# An antibody Fv at the helical face of IscX

Target, the bacterial FeS assembly protein IscX: MKWTDVRDIAIELVESKPDVDPLTVRFTDLQEWVMALPGFEDEQERCNEKILEAIQMMWIDERD

Starting Fv: VH: QVQLQQSGPRLVRPSQTLSLTCAISGDSIRSKGKYWSWIRQSPSRGLEWLGRTNPYLSGSNDYAVSVKSRITVNPDTSRNQFTLQLNSVTPEDTALYYCARDDGFTAEFALDYWGQGTLVTVSS VL: QSALTQPASVSGSPGQSITISCTGTSSDIGRFAYFSWYQQHPDKAPKVLLYDVSKRPSGVSSRFSGSKSGNTASLTISGLQAEDQADYHCSSDGSSNTEVFGGGTKLTVL

The two are predicted to dock like this:
């Protein structure tokens, strides 16, 4: 699972962070949580604000 | 089919504001993961990314440093379109202007649909 | 003064393979992680050929392939055809959540 697997990442966040409101997440926390997901295999330097925004948006969609 | 249709004036005088419109069909301007960008092209500078908006995440507008003090990209959700406003233009702003979509979910940091282009001349 | 450097022109004959380079000039860690390539025929808007270095959108020929080493991305066109004569642009992530383009490469098919 890589940074570009936005939907798969979002599904994992719904399951592991059910009490977190994605609209209020700090991007530093989001980056750390994604990198800690089981099966995540990508480089920290491939994480930028635009991809974190994409993950945030998909997380909102998958939670609802 | 996603289509981007541009409109706006082709001649603007120096010091005035350049305003262009990009109308979207086959998609919604509020689609999640979508960014709506403006790009320009000139012989001296090639392609130059100017800025983008993501209306779903308010405050997510990003602008190139070279134009940041003069540019605004505005969504219009009621008309399913977005606009470029570039203030205080000079002849160096003469270029072929494009609007484009960036799909963060499917096209991953690539501009997958482009408007037809509008050649804007800034001249007295 | 593009942040991405491309050769101004390249040429090749039908059936040959050619490669176009795109090199980032920044030392910032993580920048230039995502490269895209666009083809532009005269009087047409650019069209995406490759994104995320080597991924092809549906409908793009497998004759177009991409790779990256360090801050240099490469577009390779195999089995060169007359219709490949066009301008080719690379782009990448820039600083402060921006995008940057290379200066463009004119491919001539002889």
């Amino acid at each position: 699972m890589k940074w570009t697997d936005v939907r798969d990442i979002a599904i994992e966040l719904v399951e592991s962070k059910p009490d977190v409101d994605p609209l209020t997440v700090r991007f530093t926390d989001l980056q750390e949580w994604v990198m800690a997901l089981p099966g995540f295999e990508d480089e920290q330097e491939r994480c930028n604000e635009k991809i974190l925004e994409a993950i945030q948006m998909m997380w909102i969609d998958e939670r609802d | 089919q996603v289509q981007l249709q541009q409109s706006g004036p082709r001649l603007v005088r120096p010091s005035q504001t350049l305003s262009l419109t990009c109308a979207i069909s086959g998609d919604s301007i509020r689609s999640k993961g979508k960014y709506w960008s403006w790009i320009r092209q000139s012989p001296s500078r090639g392609l130059e990314w100017l800025g983008r908006t993501n209306p779903y995440l308010s405050g997510s507008n990003d602008y190139a440093v070279s134009v940041k003090s003069r540019i605004t990209v505005n969504p219009d959700t009621s008309r399913n379109q977005f606009t470029l406003q570039l203030n205080s233009v000079t002849p160096e702003d003469t270029a072929l202007y494009y609007c484009a979509r960036d799909d963060g979910f499917t096209a991953e940091f690539a501009l997958d649909y482009w408007g037809q282009g509008t050649l804007v001349t800034v001249s007295s | 003064q593009s942040a991405l450097t491309q050769p101004a022109s390249v040429s090749g004959s039908p059936g040959q393979s050619i490669t176009i380079s795109c090199t980032g000039t920044s030392s910032d860690i993580g920048r230039f992680a995502y490269f895209s390539w666009y083809q532009q025929h005269p009087d047409k808007a650019p069209k995406v050929l490759l994104y995320d270095v080597s991924k092809r959108p549906s409908g793009v020929s497998s004759r177009f392939s991409g790779s990256k080493s360090g801050n240099t991305a490469s577009l390779t066109i195999s089995g060169l055809q007359a219709e490949d004569q066009a301008d080719y642009h690379c782009s990448s992530d820039g600083s402060s959540n921006t995008e940057v383009f290379g200066g463009g490469t004119k491919l001539t098919v002889l």

The site comprised a helical stretch of IscX from E49 to D61, together with T4 and R46. The charged residues E49, K50 and E53 lay alongside the hydrophobic I51, M57 and M58. Binder residues are prefixed VH or VL throughout, and unprefixed residues belong to the target. Numbering is sequential along each chain and follows no antibody scheme.

All structures, and all gains, losses and neutral effects, were computed rather than measured. Each mutant was made from, and compared with, the best design so far, termed the baseline.

## CDR-H1 and CDR-H2 along the helix

Mutant 1 combined VH R52G with VL G30R. The original arginine lay against K50 despite their like charges, while the glycine had no stable contact. Binding was evaluated for the pair, which was predicted to hurt it severely. VH G52 lost the contact, VL R30 reached E45, and VL N97 settled against K50. The arginine's packing may have outweighed its repulsion, although neither replacement was tested alone.

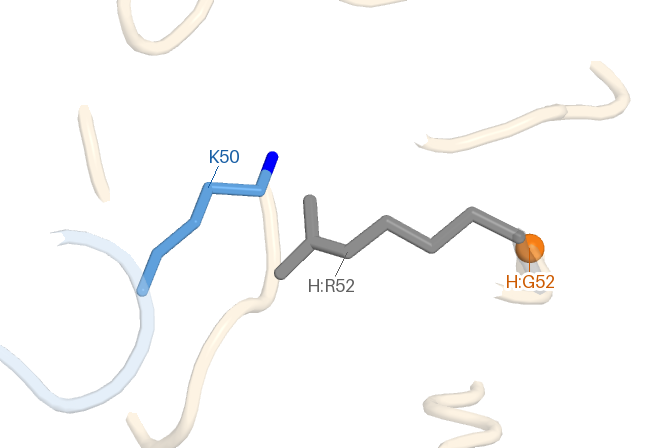
VH R52G beside K50, with the old side chain gray, the new residue orange and target residues blue, as in all close-ups. These views use one predicted model apiece and draw its polar contacts as dashes; the text follows the consensus of the predictions, so the two can differ.

Mutant 2 carried VH K32Y and VH Y56L, replacing a lysine salt-bridged to D61 and a tyrosine resting on M57. When these were introduced into the baseline, modelled binding was greatly weakened. VH Y32 lay against I60 and D61, but VH L56 only grazed M57. Poorer coverage of the methionine, or a badly accommodated ring at VH 32, could have been responsible.

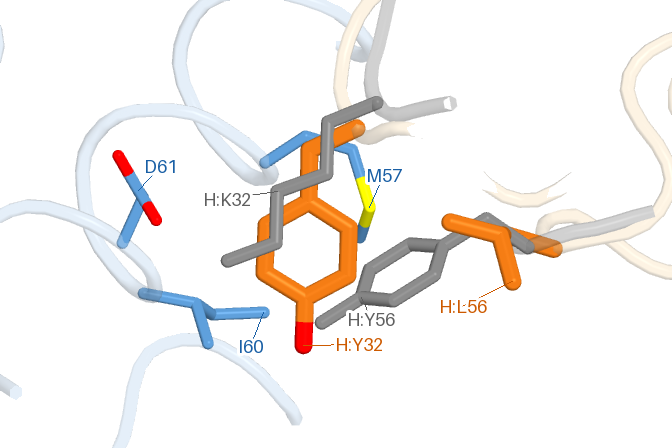
VH K32Y and VH Y56L with target M57, I60 and D61.

## CDR-H3 and the surface around T4 and R46

Mutant 3 introduced VH G104M, where the glycine had no stable contact, and VH E108P, where the glutamate touched T4. The predicted direction of binding was upward. VH M104 packed against K50, I51 and A54, and VH P108 retained T4. In addition, VH N54 met M57 and VL K55 hydrogen-bonded to T4. Methionine plausibly covered an exposed nonpolar patch while proline stiffened the loop, but their contributions were not separated. Both entered the baseline.

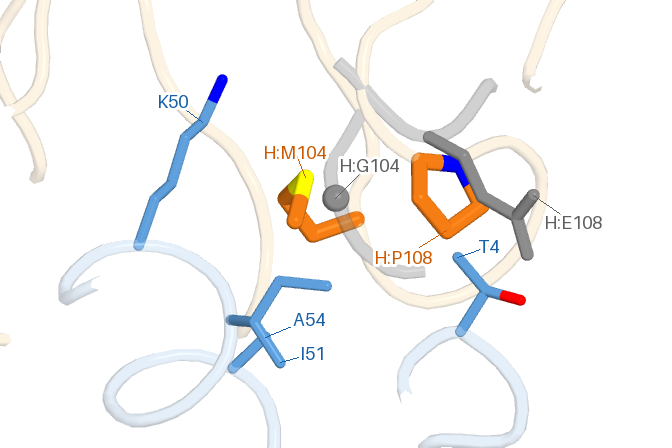
VH G104M and VH E108P with target T4, K50, I51 and A54.

Mutant 4 comprised VH L57V, VH S60N and VL Y34Q. The leucine had contacted E53 and M57, and the serine had brushed E53. The tyrosine had covered T4, R46 and I51 and hydrogen-bonded to the R46 backbone. After these replacements, the binder showed a loss in predicted affinity. VH V57 kept only E53, VH N60 had no stable contact, and VL Q34 scarcely reached the tyrosine's partners. Reduced packing at both ends of the site was the likely cost.

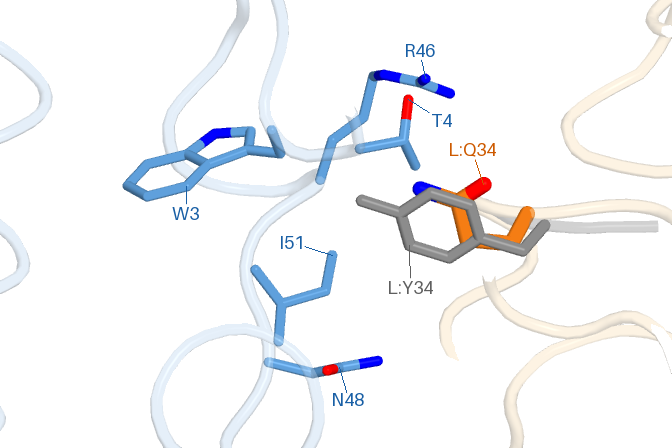
VL Y34Q with target W3, T4, R46, N48 and I51.

Mutant 5 combined VH Y35M, VL D52T and VL N97H. The tyrosine had touched K50 and M57 and hydrogen-bonded to E53. The aspartate had bonded to T4 and R46, and the asparagine had engaged E49 and the K50 backbone. Evaluated together, the replacements hurt computed binding badly. The pose shifted, leaving VH M35 barely at E53 and VL T52 disengaged, while VL H97 lay against E49 and K50. A new salt bridge from VH K32 to D64 apparently could not replace the lost polar anchors.

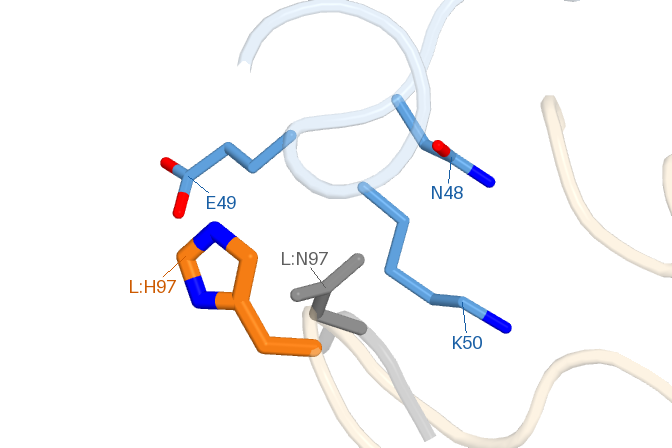
VL N97H with target N48, E49 and K50.

Mutant 6 paired VH P108S with VL D93I, at positions that had rested on T4 and brushed N48, respectively. With these in the baseline, predicted binding was much weaker. VH S108 left T4, VL I93 only grazed K50, and the backbone of VL A33 lost its hydrogen bond to R46. A looser CDR-H3, or a hydrophobic group in polar surroundings, may have disturbed the neighboring contacts.

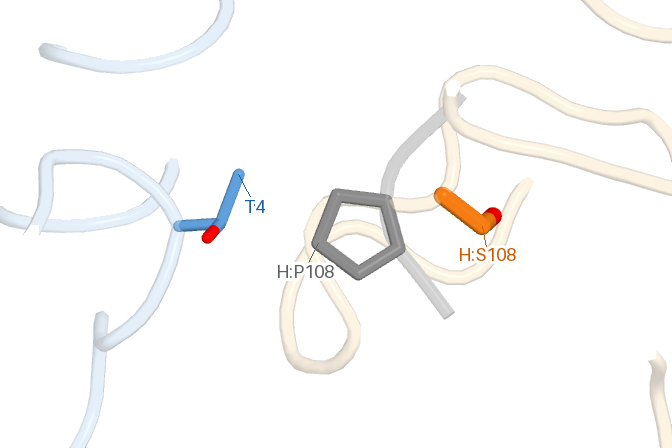
VH P108S beside target T4.

Mutant 7 carried VH P108V and VL D52Y. Both original residues had contacted T4, and the aspartate had also formed a salt bridge with R46. Modelled binding moved sharply downward. VH V108 merely brushed I51, while VL Y52 lay on T4 without engaging R46. As in mutant 5, losing the charge partner of R46 was a plausible cause, here confounded with removal of the proline.

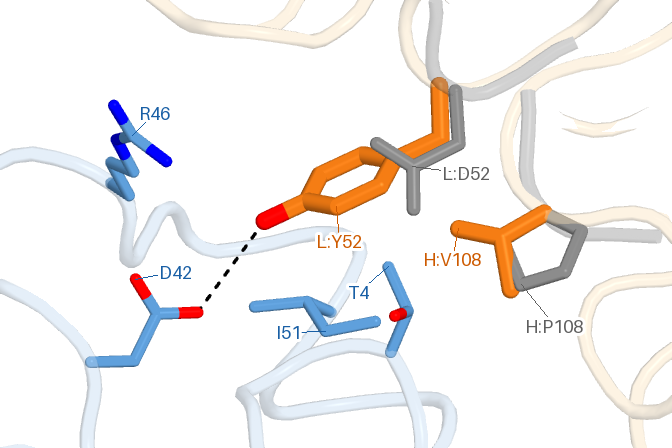
VL D52Y and VH P108V with target T4, D42, R46 and I51.

## The helix from E49 to D61

Mutant 8 introduced VH S60N and VL N97R. The serine had lightly touched E53, and VL N97 had contacted E49 and hydrogen-bonded to the K50 backbone. Afterwards, predicted affinity was about level with the baseline. VH N60 packed against E53, and VL R97 formed salt bridges with E49 and E53 but gave up the backbone bond. The cost of desolvating these charges and losing that bond may have offset the new pairing. Neither replacement was retained.

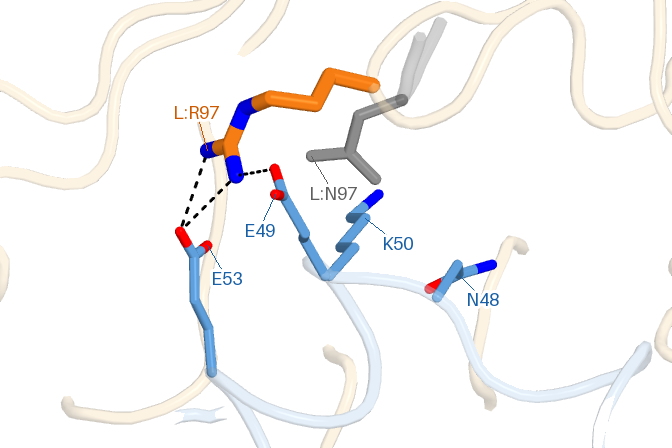
VL N97R with target N48, E49, K50 and E53.

Mutant 9 joined the same VL N97R to VH Y56W and VH F109Q. The tyrosine had rested on M57, and the phenylalanine on K50 and I51. On evaluation, this set was predicted to hurt binding. VL R97 again paired with both glutamates, VH W56 spanned M57 and I60, and VH Q109 exchanged packing for a hydrogen bond to K50. Because the arginine had been tolerated in mutant 8, a VH replacement seemed the likelier cause, perhaps through uncovering I51.

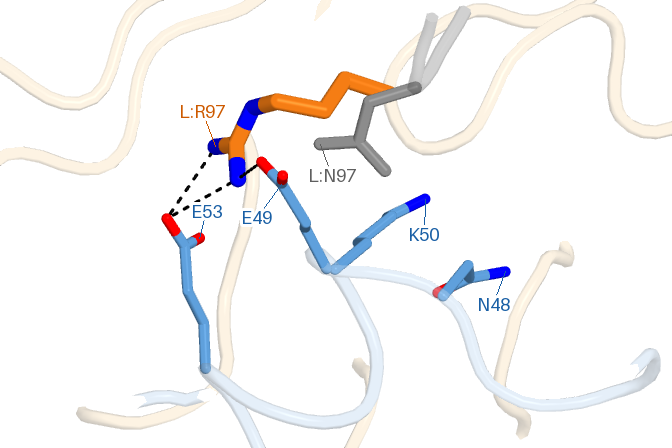
VL N97R in mutant 9, with target N48, E49, K50 and E53.

Mutant 10 comprised VH N54L, VH M104V and VL I29V. The asparagine had touched M57, the methionine had spanned K50, I51 and A54, and the isoleucine had no stable contact. When these entered the design, computed binding was weakened. VH L54 met E53 and M57, and VL V29 stayed unengaged. VH V104 reached only A54, and VH P108 slipped off T4. Valine was probably too short to cover the patch that methionine had occupied.

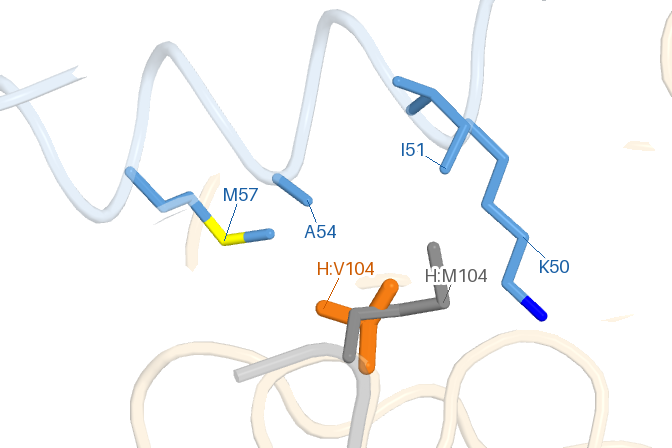
VH M104V with target K50, I51, A54 and M57.

Mutant 11 carried VH G33L and VH D102N, replacing a glycine that skimmed M57 and an aspartate salt-bridged to K50. The expected effect on binding was downward. VH L33 contacted A54, M57 and M58, while VH F105 lost V6 and M57. VH N102 held K50 by a hydrogen bond alone. The leucine may have competed with existing packing, and a neutral amide would attract lysine less than a carboxylate.

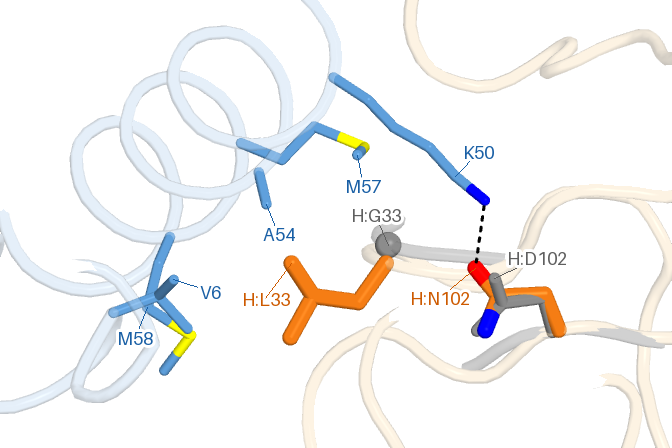
VH G33L and VH D102N with target V6, K50, A54, M57 and M58.

Mutant 12 combined VH R30S, VH K32A and VH A107I. Of the original residues, only the lysine had engaged IscX, lying along M57, I60 and D61 and forming a salt bridge with the last. After the replacements, the binder showed a gain in predicted affinity. VH A32 barely reached M57, and neither VH S30 nor VH I107 made a stable contact. VH F109 gained N48, while VH N54 lost M57 and VL Y34 lost I51. These contacts did not explain the gain, but suggested that the D61 salt bridge was dispensable. All three replacements joined the baseline.

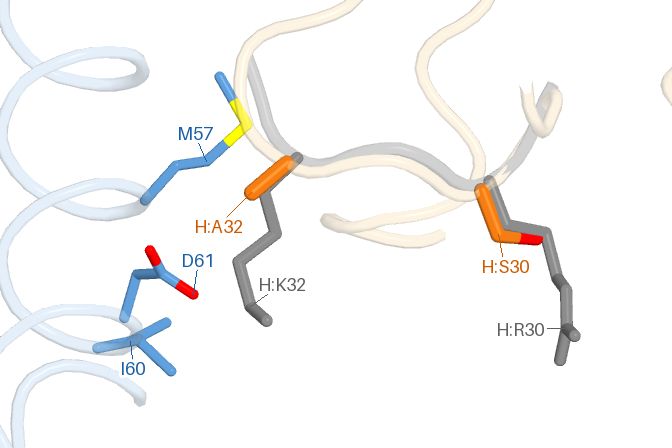
VH K32A and VH R30S with target M57, I60 and D61.

## Aromatic contacts and the polar rim

Mutant 13 replaced three tyrosines through VH Y35H, VH Y56G and VL Y34E. The first had engaged K50, E53 and M57, the second M57 and I60, and the third T4 and R46. Binding was evaluated for the set and was predicted to suffer heavily. In a shifted pose, VH H35 kept K50 and the E53 hydrogen bond, VH G56 only skimmed E53, and VL E34 touched T4 and paired with R46. The new salt bridge apparently did not make up for the lost aromatic packing.

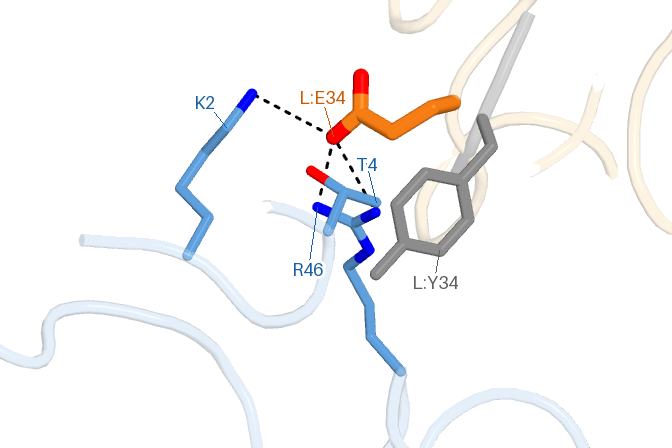
VL Y34E with target K2, T4 and R46, the old binder superposed on the new pose.

Mutant 14 comprised VH A32I, VH M104Y and VL K55L. The alanine had grazed M57, the methionine had covered K50, I51 and A54, and the lysine had hydrogen-bonded to T4. Their replacement left modelled binding far weaker. VH I32 met M57, and VH Y104 added V6 to the methionine's partners, but VL L55 and VH P108 both lacked contact with T4. The rigid ring may have displaced CDR-H3, although the missing hydrogen bond could also have mattered.

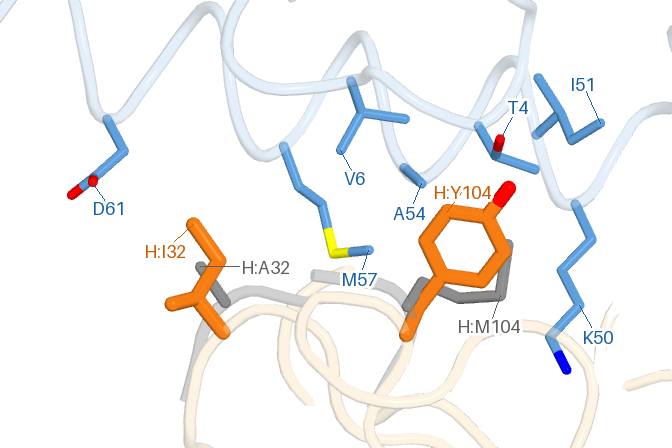
VH M104Y and VH A32I with target T4, V6, K50, I51, A54 and M57.

Mutant 15 introduced VH S60R, VL Y34T and VL N97D. In this baseline, the original residues hydrogen-bonded to E53, the R46 backbone and the K50 backbone, respectively. Predicted binding went steeply downward. VH R60 formed salt bridges with E49 and E53, but VL T34 barely reached T4. VL D97 bonded to the E49 backbone while bringing its own charge near that glutamate. Repulsion and loss of the tyrosine probably outweighed the added ion pairs.

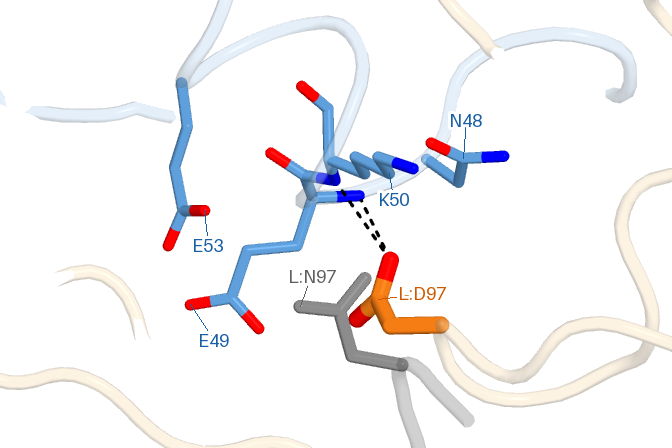
VL N97D with target N48, E49, K50 and E53.

Mutant 16 paired VL Y34F with VL E99R. The tyrosine had lain on T4 and R46 and bonded to the R46 backbone, and the glutamate had formed a salt bridge with K50. The resulting binder lost computed affinity relative to the baseline. VL F34 packed against T4, R46 and I51 without the hydrogen bond, and VL R99 placed a positive charge near K50. Either the missing hydroxyl or the charge reversal could have accounted for the loss.

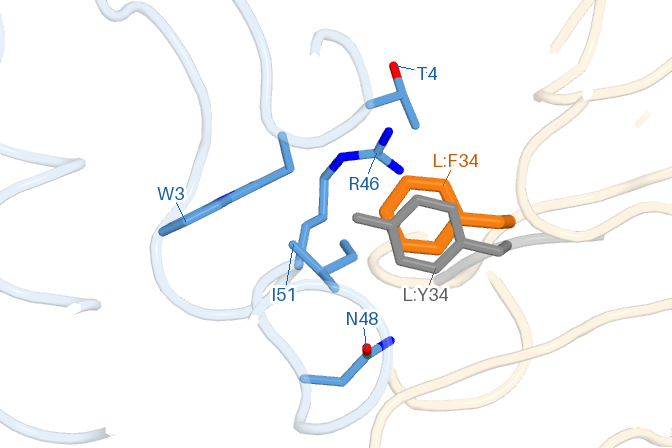
VL Y34F with target W3, T4, R46, N48 and I51.

Mutant 17 carried VH K34L and VL R31K. VH K34 had no stable contact, whereas VL R31 hydrogen-bonded to the backbones of E45 and C47. On evaluation, the pair neither clearly helped nor hurt predicted binding. VH L34 remained unengaged, and VL K31 kept only the C47 bond. VH F105 gained A54 as VL K55 lost its bond to T4. These small exchanges may have balanced, and the baseline was kept.

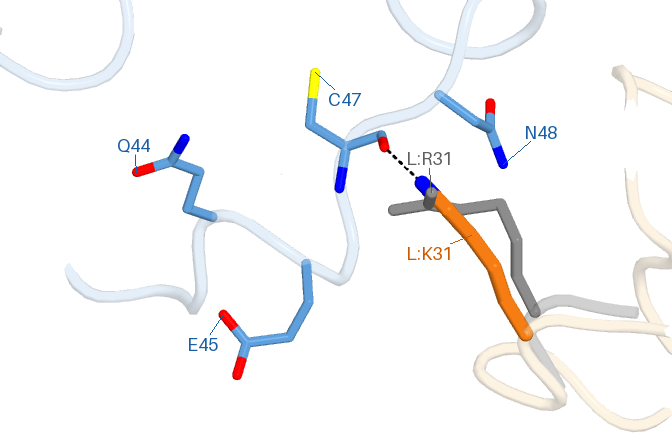
VL R31K with target Q44, E45, C47 and N48.

Mutant 18 combined VH Y35Q and VH R52W. Both original residues had lain against K50, and the tyrosine had also touched M57 and hydrogen-bonded to E53. When the pair was introduced, modelled binding was greatly weakened. VH Q35 bonded to K50 instead of E53, VH W52 scarcely touched K50, and VH L57 lost E53 and M57. The replacements appeared to disrupt how CDR-H1 and CDR-H2 jointly fitted the helix.

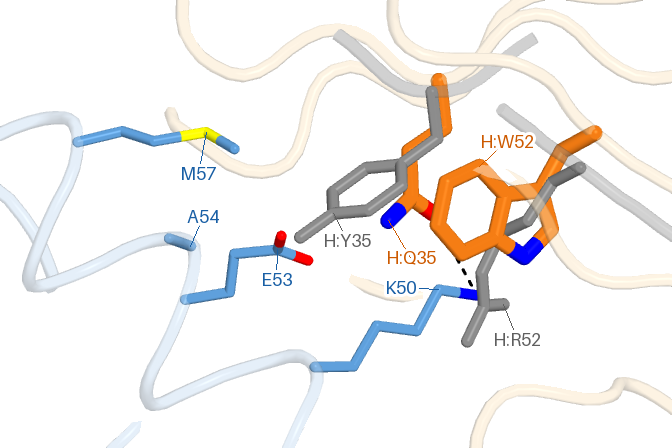
VH Y35Q and VH R52W with target K50, E53, A54 and M57.

## The complete interface

The best design was mutant 12, which carried VH R30S, VH K32A, VH G104M, VH A107I and VH E108P with an unchanged VL. It was predicted to bind far better than the starting Fv, and its interface was modelled with confidence.

Final Fv: VH: QVQLQQSGPRLVRPSQTLSLTCAISGDSISSAGKYWSWIRQSPSRGLEWLGRTNPYLSGSNDYAVSVKSRITVNPDTSRNQFTLQLNSVTPEDTALYYCARDDMFTIPFALDYWGQGTLVTVSS VL: QSALTQPASVSGSPGQSITISCTGTSSDIGRFAYFSWYQQHPDKAPKVLLYDVSKRPSGVSSRFSGSKSGNTASLTISGLQAEDQADYHCSSDGSSNTEVFGGGTKLTVL

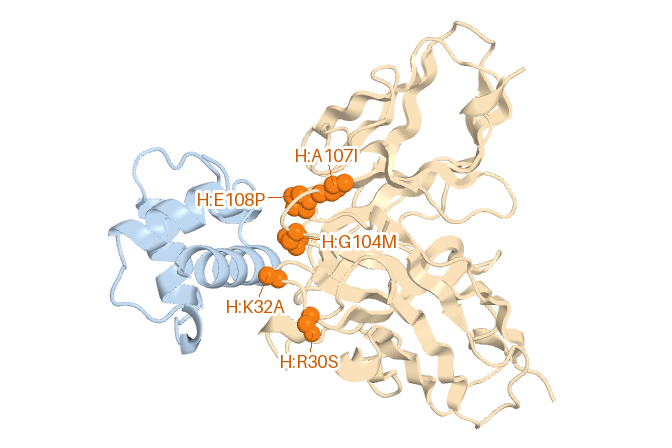
The final complex, with IscX pale blue, the Fv pale orange and side chains that differ from the start as orange spheres.

The predictions favored a binder that met both the charge and the aliphatic stem of K50, with acidic residues at VH 102 and VL 99 and packing from VH Y35, VH R52, VH M104 and VH F109. At VH 104, designs with a long, flexible hydrophobic side chain fared better than those with glycine, valine or tyrosine. Farther along the helix, VH Y56, VH L57 and VH F105 supplied large nonpolar surfaces around M57, while the hydroxyls of VH Y35 and VH S60 suited E53. Near T4 and R46, the favored set was proline at VH 108, tyrosine at VL 34 and aspartate at VL 52. A small residue sufficed at VH 32.

The predictions disfavored designs that removed interface aromatics, neutralized the partners of R46 or K50, or added like charges beside E49 or K50. Extra salt bridges did not rescue designs that gave up established packing. Because every mutant carried several replacements, these preferences remained inferences from combinations.